The starting design is a nanobody (VHH) directed at a CBS domain-containing protein from Archangiaceae.

Target sequence: MTPDAVSAHPEMTLMAAAEMMRLLNVDTLPVVEDERVVGLVTDRGIVVRGLALGFDPRTTPIVRVMARHVPGCEPHEDAREVAERMRQLRVRRLIVMDAQERLLGSVSLGELQQGPRTAPPEDEEIFVHPRP

Starting binder sequence: EVQLLESGGGEVQPGGSLRLSCAASGFTVSRAFVSWYRQAPGKQREWVSEILPSGLTSYAESVKGRFTISRDNAKNTLYLQMSSLRAEDTAVYYCAKRPIRITRSSRTHWGQGTLVTVKP

Predicted starting complex, target first:
């Protein structure tokens, strides 16, 4: 598990979220309010549920377009089960939450496939990937 | 070493104004995700505003139109101009730097806070 997931706030604008995605080189951001994960926002969601509906990205908050179903995993879940779920969803990273839905970090498919707890120990850029 | 030092808090009457400052060292404010949070007594810390490297700003609905986030790149300082203050704005205000690269060592850095009291 990588304990450094960056998040957005539901009242941030679509344009701010898109800039975060660009700067972090990610296509998805967890949305956190009061230390709880309350949604996911994706670049596709911004386009399809935001721009395509005529919403102004300079003023429209993320909460208008975010997905409220936040699939993820808990830190104790079986690694093989998590990896299979990620493959079915075609995501390379999954957010990790505790039972109170607090954002703990993320996990990559590579970290799960290389062995029970083997992960590259270096400063590697990490992408947060949502899933349906 | 990343350091953030807030100042400018104090007592003010309802409807009044204050400007908070956050002097930053160890990083460049214009190249980071820098934000303001606040924590009222007995409540969880809440997000107030953020400014991105491009200059894009976002605000919590409760402060939109009354607060303005800005920065002075020459002084490496983040500001929060607060106006039309209300009793519910009473809180300790914190500036924060969030990581721009996601790594195993990335973390949010917090200042020590500055108290704003809006007298009833």
């Amino acid at each position: 598990m990588t304990p450094d997931a960056v998040s957005a706030h539901p009242e941030m604008t679509l344009m701010a979220a898109a800039e975060m995605m660009r700067l972090l080189n990610v296509d998805t951001l967890p949305v956190v309010e009061d230390e709880r994960v309350v949604g996911l926002v994706t670049d596709r969601g911004i386009v399809v549920r935001g721009l395509a509906l005529g919403f102004d990205p300079r003023t429209t908050p993320i909460v208008r377009v975010m997905a409220r179903h936040v699939p993820g995993c808990e830190p104790h879940e079986d690694a093989r089960e998590v990896a299979e779920r990620m493959r079915q969803l075609r995501v390379r990273r999954l957010i990790v939450m505790d039972a109170q839905e607090r954002l703990l970090g993320s996990v990559s498919l590579g970290e799960l496939q290389q062995g029970p707890r083997t992960a590259p120990p270096e400063d590697e850029e990490i992408f947060v990937h949502p899933r349906p | 070493e990343v350091q953030l030092l807030e100042s400018g808090g104090g007592e003010v009457q309802p409807g009044g104004s204050l400007r908070l400052s956050c002097a930053a060292s160890g990083f460049t404010v214009s190249r980071a995700f820098v934000s303001w949070y606040r924590q009222a007594p007995g409540k969880q810390r809440e997000w107030v505003s953020e400014i991105l490297p491009s200059g894009l700003t976002s605000y919590a609905e409760s402060v939109k139109g009354r607060f303005t986030i800005s920065r002075d790149n020459a002084k490496n300082t983040l500001y929060l101009q607060m106006s039309s203050l209300r009793a519910e704005d009473t809180a300790v205000y914190y500036c924060a730097k969030r990581p721009i690269r996601i790594t195993r060592s990335s973390r949010t850095h917090w200042g020590q806070g500055t108290l704003v009291t809006v007298k009833p």

None of these binders has been made or assayed; all structures and binding effects are predictions. Residues are numbered sequentially along each chain, not by an antibody scheme.

The binder sits against a target helix running from Met15 to Leu24. Phe33 in CDR1 and Leu52, Pro53 and Leu56 in CDR2 cover its largely nonpolar face, while Ser54 hydrogen-bonds to target Glu19. Along the preceding target loop, binder Ser58 rests on Met12 and bonds to the Thr13 backbone, and framework residues Trp47 and Glu61 meet the stretch from His9 to Met12. In CDR3, Arg98 bonds to the backbone of target Ser7, and residues 101 to 104 reach the target's acidic C-terminal segment.

Each candidate is built from and compared with the reference, the best design up to that point.

## Candidate 1: Y59K and S105R

With Y59K and S105R installed, the binder is predicted to be equivalent to the starting design, which remains the reference. CDR2 position 59 only grazes target Glu11 as either residue. In CDR3, Arg105 forms a salt bridge with target Glu122 that serine lacked, but an ion pair at the edge of the site may offer little over hydration by water.

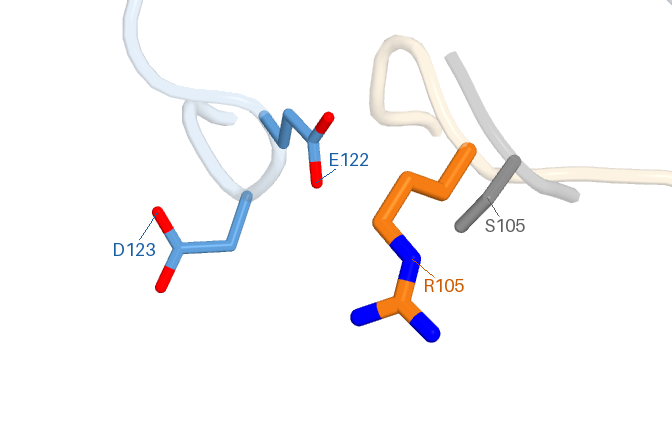
S105R near target Glu122 and Asp123, with the old side chain gray, the new one orange and target residues blue. In every panel, a dashed line is a polar contact in that particular model; the text follows the consensus of the predictions, so the two can differ.

## Candidate 2: I102F

I102F in CDR3 makes no appreciable difference to predicted complex formation and is not kept. Isoleucine contacts target Val6, Leu24 and Ile126 and pairs with the Ile126 backbone, whereas phenylalanine lies against Thr2 and Ala5. Binder Arg107 gains a backbone hydrogen bond to target Asp4. One set of contacts appears to replace another of similar worth.

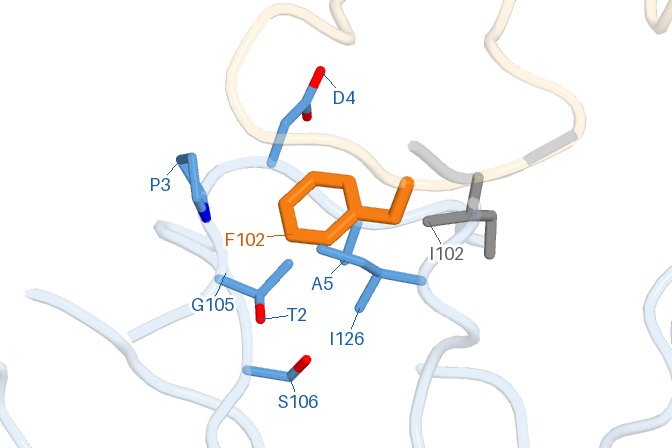
I102F with target residues including Thr2, Asp4, Ala5 and Ile126.

## Candidate 3: L52M

Against the reference, L52M gives stronger computed binding and is carried forward. Both side chains at this CDR2 position contact Ala16, Glu19 and Met20 on the target helix, and binder Ile102 loses its contact with target Val6. The contacts alone do not explain the gain, although the flexible, unbranched methionine may fit the helix surface more closely.

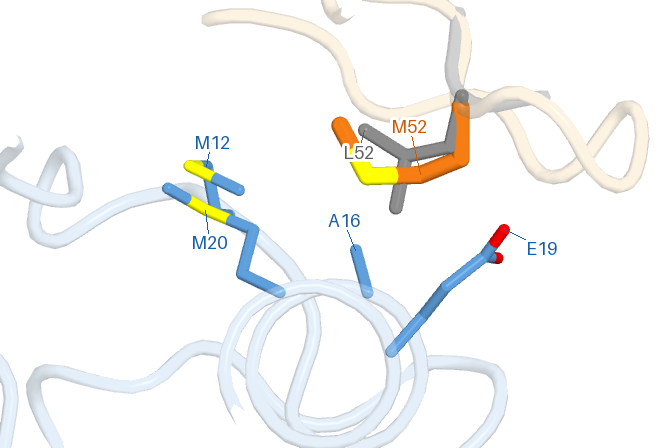
L52M beside target Met12, Ala16, Glu19 and Met20.

## Candidate 4: R104S and R107E

Carrying R104S and R107E, the design is expected to be an equivalent binder, so the reference stands. In the reference these CDR3 arginines only skim the target, Arg104 at Pro3 and Glu111 and Arg107 at Asp4. Their replacements are similarly peripheral, suggesting that neither positive charge matters much in this pose.

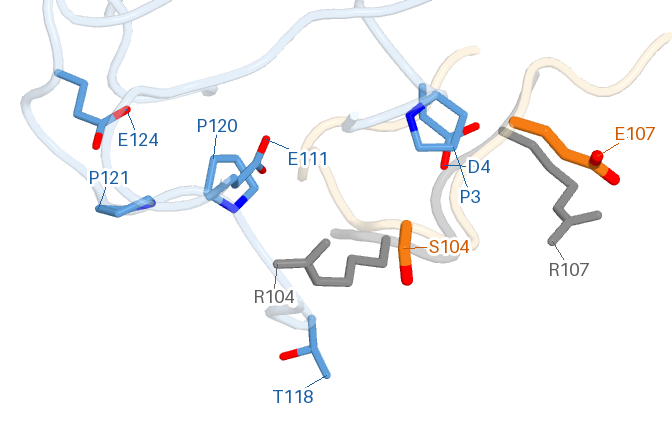
R104S and R107E with target residues including Pro3, Asp4 and Glu111.

## Candidate 5: T57F and R104N

The predicted consequence of T57F and R104N for complex formation is a loss. Thr57 in CDR2 lightly touches target Thr13, and Arg104 is also marginal, but neither replacement holds any lasting contact. The backbone hydrogen bond from binder Glu61 to target Glu11 disappears too. That may account for the decline, which cannot be assigned to either substitution.

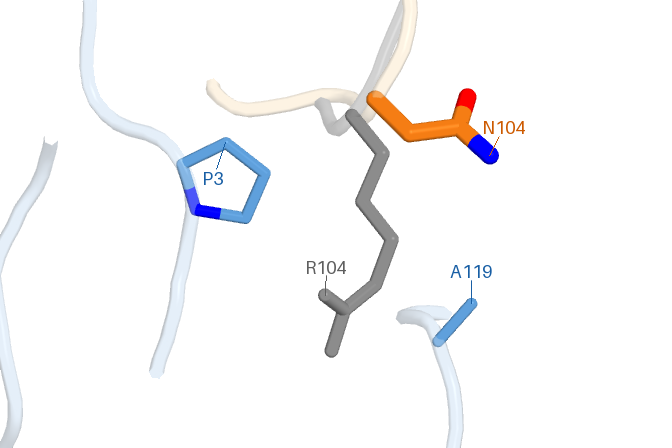
R104N near target Pro3 and Ala119, with the old binder overlaid on the new pose.

## Candidate 6: F33H and S58I

Relative to the reference, F33H with S58I is modelled as far weaker. No reliable pose emerges, so only the old contacts can be interpreted. Histidine is more polar than the Phe33 ring that covers target Met20, Leu23 and Leu24, and isoleucine lacks the hydroxyl with which Ser58 can bond to the target Thr13 backbone. Either change could be responsible.

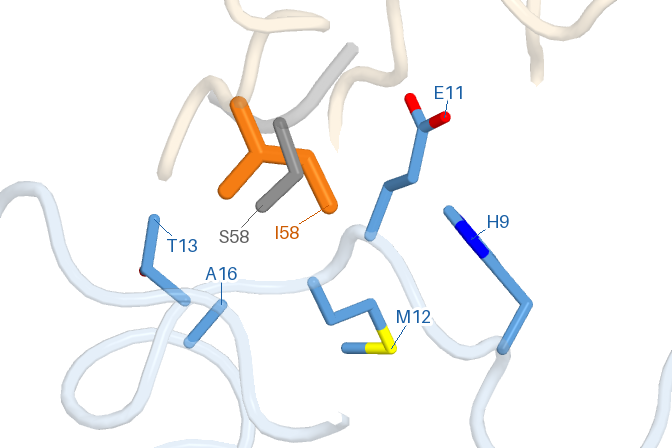
S58I with target His9, Glu11, Met12, Thr13 and Ala16.

## Candidate 7: R98Q and T103H

With R98Q and T103H in CDR3, the binder is predicted to be far inferior and cannot be placed with confidence. In the reference, Arg98 bonds to the backbone of target Ser7, while Thr103 has no stable partner. Failure of the shorter glutamine to keep that bond is a plausible cause, though it is not tested separately.

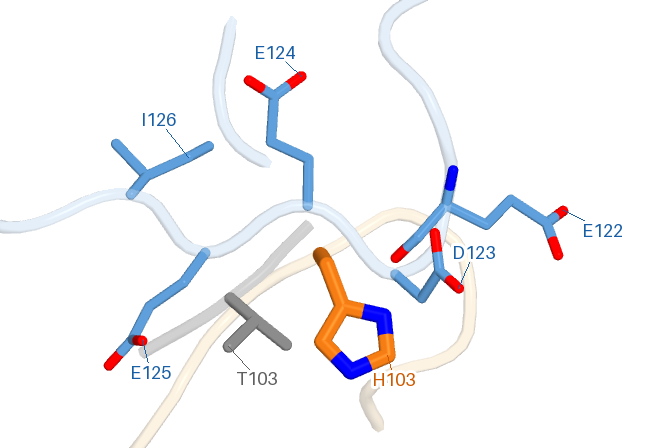
T103H near target Glu122 to Ile126, with the variant overlaid on the earlier design's pose.

## Candidate 8: S58D and R104P

S58D and R104P bring a large loss in computed complex formation. Asp58 bonds to both the backbone and side chain of target Thr13 and contacts Ala16, but it leaves Met12, as does binder Trp47. Binder Ser54 also loses its backbone bond to target Glu19. The added bond thus seems to come at the expense of the surrounding fit. Pro104, resting on target Pro3, may also constrain CDR3.

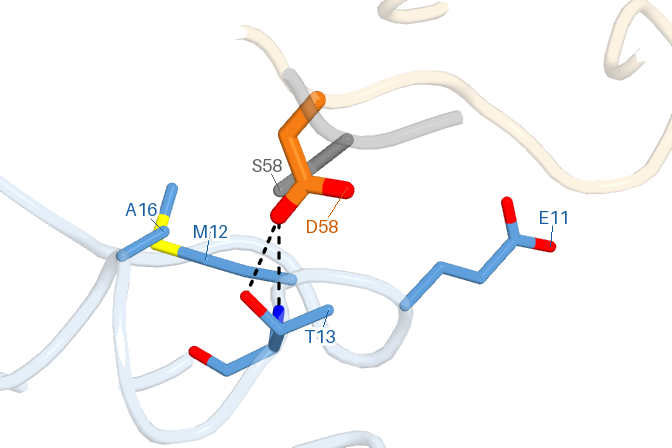
S58D beside target Glu11, Met12, Thr13 and Ala16.

## Candidate 9: L56D and R107N

Compared with the reference, L56D with R107N is predicted to bind more weakly. Asp56 keeps leucine's contact with target Met15 and gains a salt bridge to target Arg58, but it also lies close to the negatively charged Glu19. Repulsion and the cost of dehydrating a carboxylate probably outweigh the new pairing. Position 107 still only brushes target Asp4.

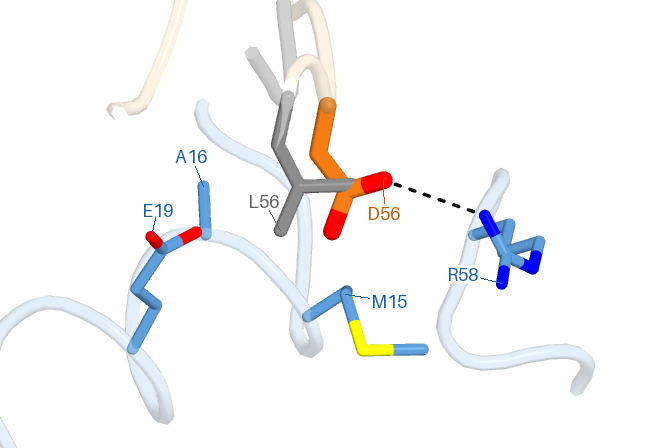
L56D with target Met15, Ala16, Glu19 and Arg58.

## Candidate 10: S54T and S58E

With S54T and S58E in CDR2, a far inferior binder is expected, and no dependable pose is found. In the reference, Ser54 bonds to target Glu19 and Ser58 to the Thr13 backbone. Threonine keeps a hydroxyl but adds a branch, while glutamate brings length and negative charge near target Glu11. The result fits a need for small residues here, without separating the two sites.

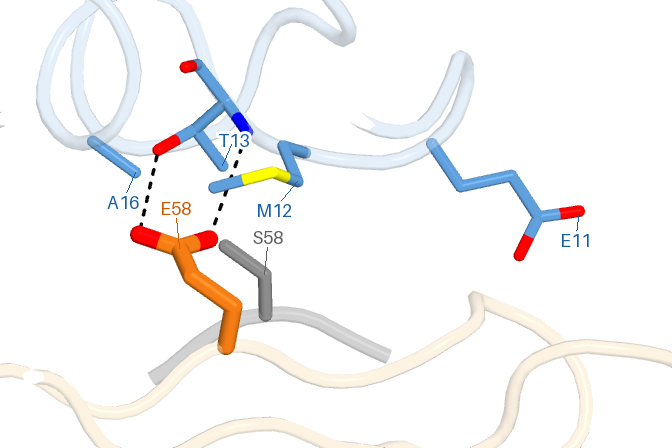
S58E with target Glu11, Met12, Thr13 and Ala16.

## Candidate 11: F33W

The modelled effect of F33W on complex formation is a large loss. The binder no longer has a credible placement, and here a single CDR1 substitution is responsible. Tryptophan remains aromatic, so its larger ring system likely does not fit the space that phenylalanine fills against target Met20, Leu23 and Leu24.

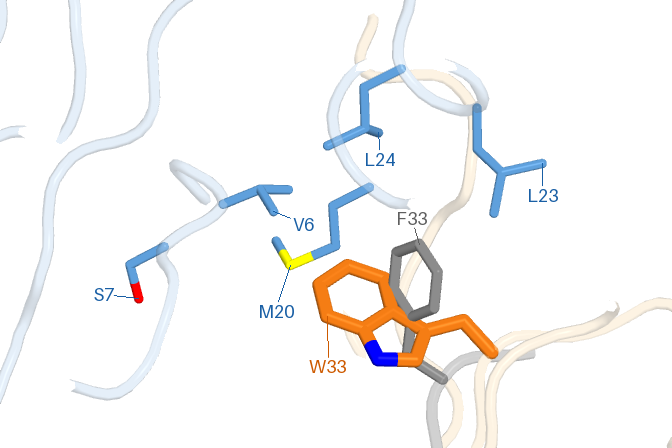
F33W with target Val6, Ser7, Met20, Leu23 and Leu24.

## Candidate 12: L56F and I100Q

Set against the reference, L56F with I100Q is equivalent in predicted binding and is not adopted. Phe56 contacts target Met15 as leucine does, suggesting room for a larger nonpolar group. In CDR3, Ile100 only grazes target Leu23 and Leu24, and glutamine stays in similarly faint contact with Leu24.

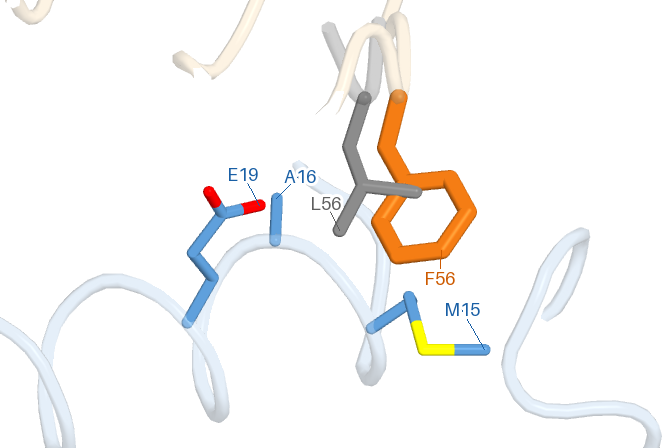
L56F beside target Met15, Ala16 and Glu19.

## Candidate 13: I100T and T103Q

With I100T and T103Q installed, the binder is predicted to be superior and becomes the reference. Thr100 lightly touches target Val6 and Leu24, and position 103 has no persistent contact before or after. Local contacts therefore do not explain the improvement. The pose shifts, so these CDR3 substitutions may act through the placement of the loop.

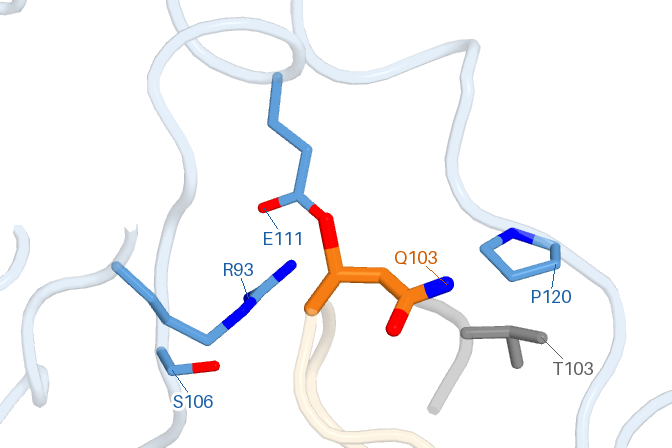
T103Q near target Arg93, Ser106, Glu111 and Pro120, with the old binder overlaid on the new pose.

## Candidate 14: R101S and I102F

R101S and I102F yield a gain in predicted complex formation, and both are carried forward. Beforehand, Arg101 lies against target Glu125 and Ile126, and Ile102 has no stable partner. The pose then shifts: Ser101 pairs backbone to backbone with target Val6, and Phe102 settles on a mostly nonpolar target patch of Val6, Val26, Pro30 and Ser106. Binder Thr108 also gains a hydrogen bond to target Asp4. Since I102F alone is neutral in candidate 2, any benefit from the ring seems to depend on its neighbors.

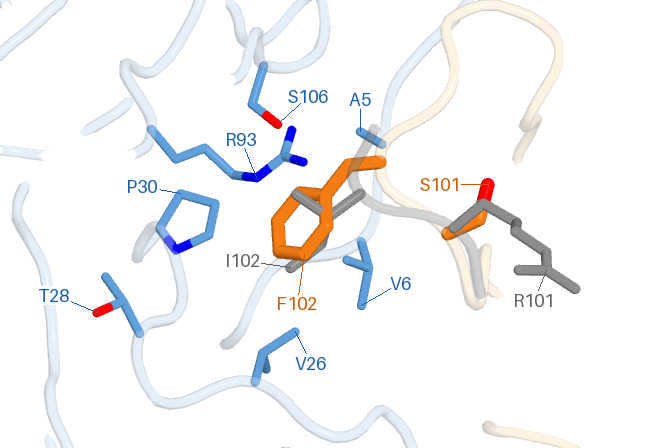
R101S and I102F with target residues including Val6, Val26, Pro30 and Ser106.

## Candidate 15: P53W

Versus the new reference, P53W gives weaker computed binding. Trp53 retains proline's contact with target Leu23 and adds a backbone hydrogen bond to Glu19, while binder Phe33 regains contact with Leu23. These additions do not explain the decline. Proline's rigid ring may help hold CDR2 in a shape suited to the helix.

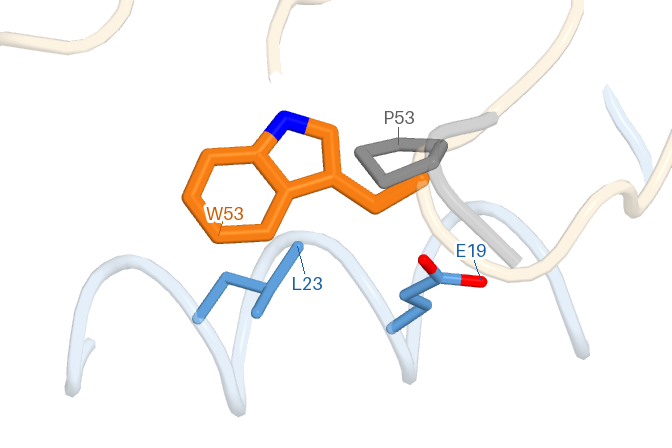
P53W beside target Glu19 and Leu23.

## Candidate 16: R104E

With R104E in place, the binder is expected to be inferior. Arg104 only skims target Pro3, Asp4 and Leu104, and glutamate holds no contact. However, the pose shifts, binder Pro99 leaves target Asp4 and Ala5, and Ser101 loses its backbone bond to target Val6. A negative charge near Asp4 may unsettle this CDR3 arrangement, even though serine is tolerated in the earlier pose of candidate 4.

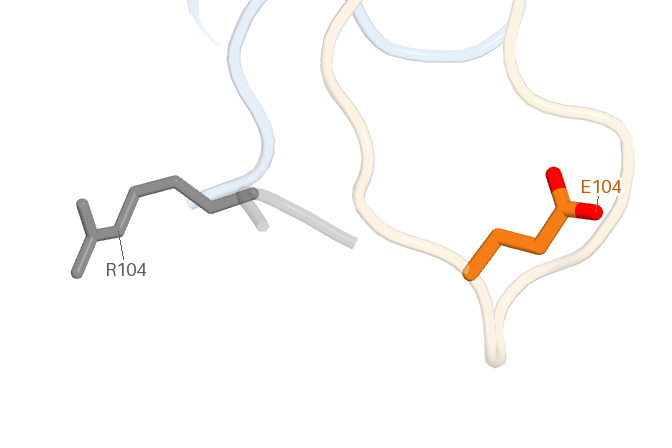
R104E with the old binder overlaid on the new pose and no target residue near enough to draw.

## Candidate 17: S101I and F102M

For S101I with F102M, the predicted consequence is a large loss in complex formation. The pose changes, Ile101 gives up the backbone bond to target Val6 for a faint touch on Leu24, and Met102 leaves the patch that phenylalanine occupies. Binder Pro99 and Ser106 also lose their hold on target Asp4. The bulkier, branched isoleucine may keep CDR3 from lying along this segment, though its effect is not isolated.

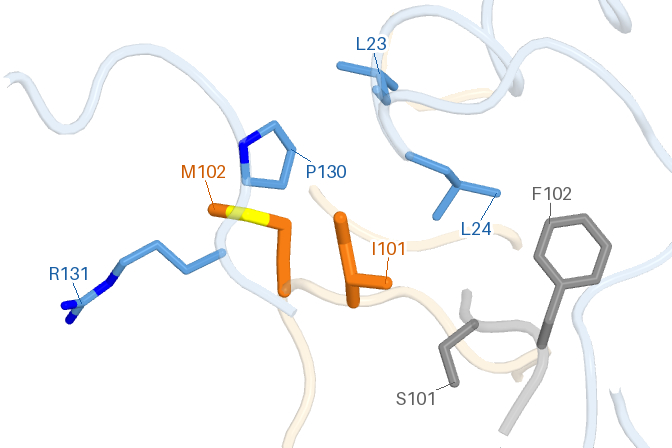
S101I and F102M near target Leu23, Leu24, Pro130 and Arg131, with the old binder overlaid on the new pose.

## Candidate 18: S58G and F102M

Against the reference, S58G with F102M is modelled as weaker and is not kept. Glycine loses serine's contact with target Met12 and its bond to Thr13. Met102 stays on target Val6 and Val26 and pairs with the Ser106 backbone, but loses Pro30. New contacts from binder Glu50 to target Met12 and binder Gln103 to target Glu111 evidently do not compensate. Methionine's ability to reach the patch here points to S101I as the likelier disruption in candidate 17.

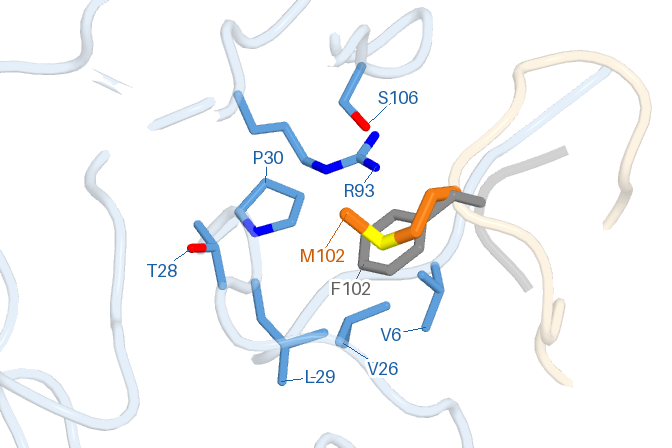
F102M with target residues including Val6, Val26, Pro30 and Ser106.

## The resulting design and the target's preferences

The best design is candidate 14, which carries L52M, I100T, R101S, I102F and T103Q. It is predicted to bind far better than the starting design, with moderate confidence in the modelled interface.

Final binder sequence: EVQLLESGGGEVQPGGSLRLSCAASGFTVSRAFVSWYRQAPGKQREWVSEIMPSGLTSYAESVKGRFTISRDNAKNTLYLQMSSLRAEDTAVYYCAKRPTSFQRSSRTHWGQGTLVTVKP

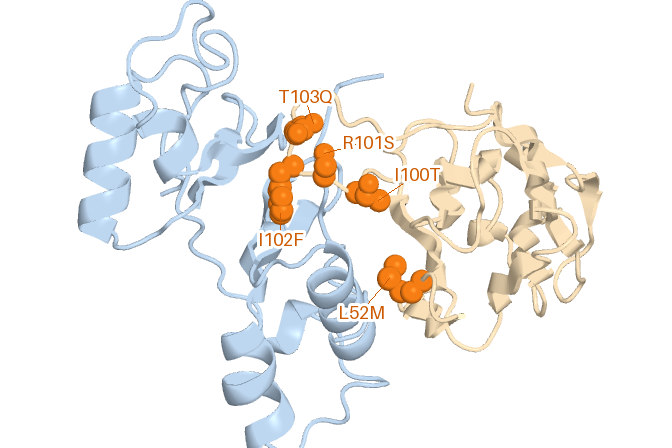
The whole final complex, with the target pale blue, the binder pale orange and side chains that differ from the start as orange spheres.

The predictions favor closely fitted nonpolar side chains over the target helix: phenylalanine at binder position 33, methionine at 52, proline at 53, and leucine or phenylalanine at 56, with Trp47 on the adjoining loop. They also favor keeping the hydrogen bonds from binder Ser54, Ser58 and Arg98 to target Glu19, Thr13 and Ser7, respectively, although these positions are only ever changed alongside another. Every candidate that replaces Ser58 fares worse.

In CDR3, the favored arrangement runs along the target's N-terminal segment. Pro99, Ser106 and Thr108 hold target Asp4, a small serine at 101 pairs with the Val6 backbone, and phenylalanine at 102 covers the patch around Val26 and Pro30.

The predictions argue against tryptophan at binder position 33 or 53 and glutamate at 104 and, less directly, against an acidic residue at 56 or 58 and bulk at 101. An added salt bridge or hydrogen bond is no assurance of better predicted binding, particularly when it disturbs the contacts around it.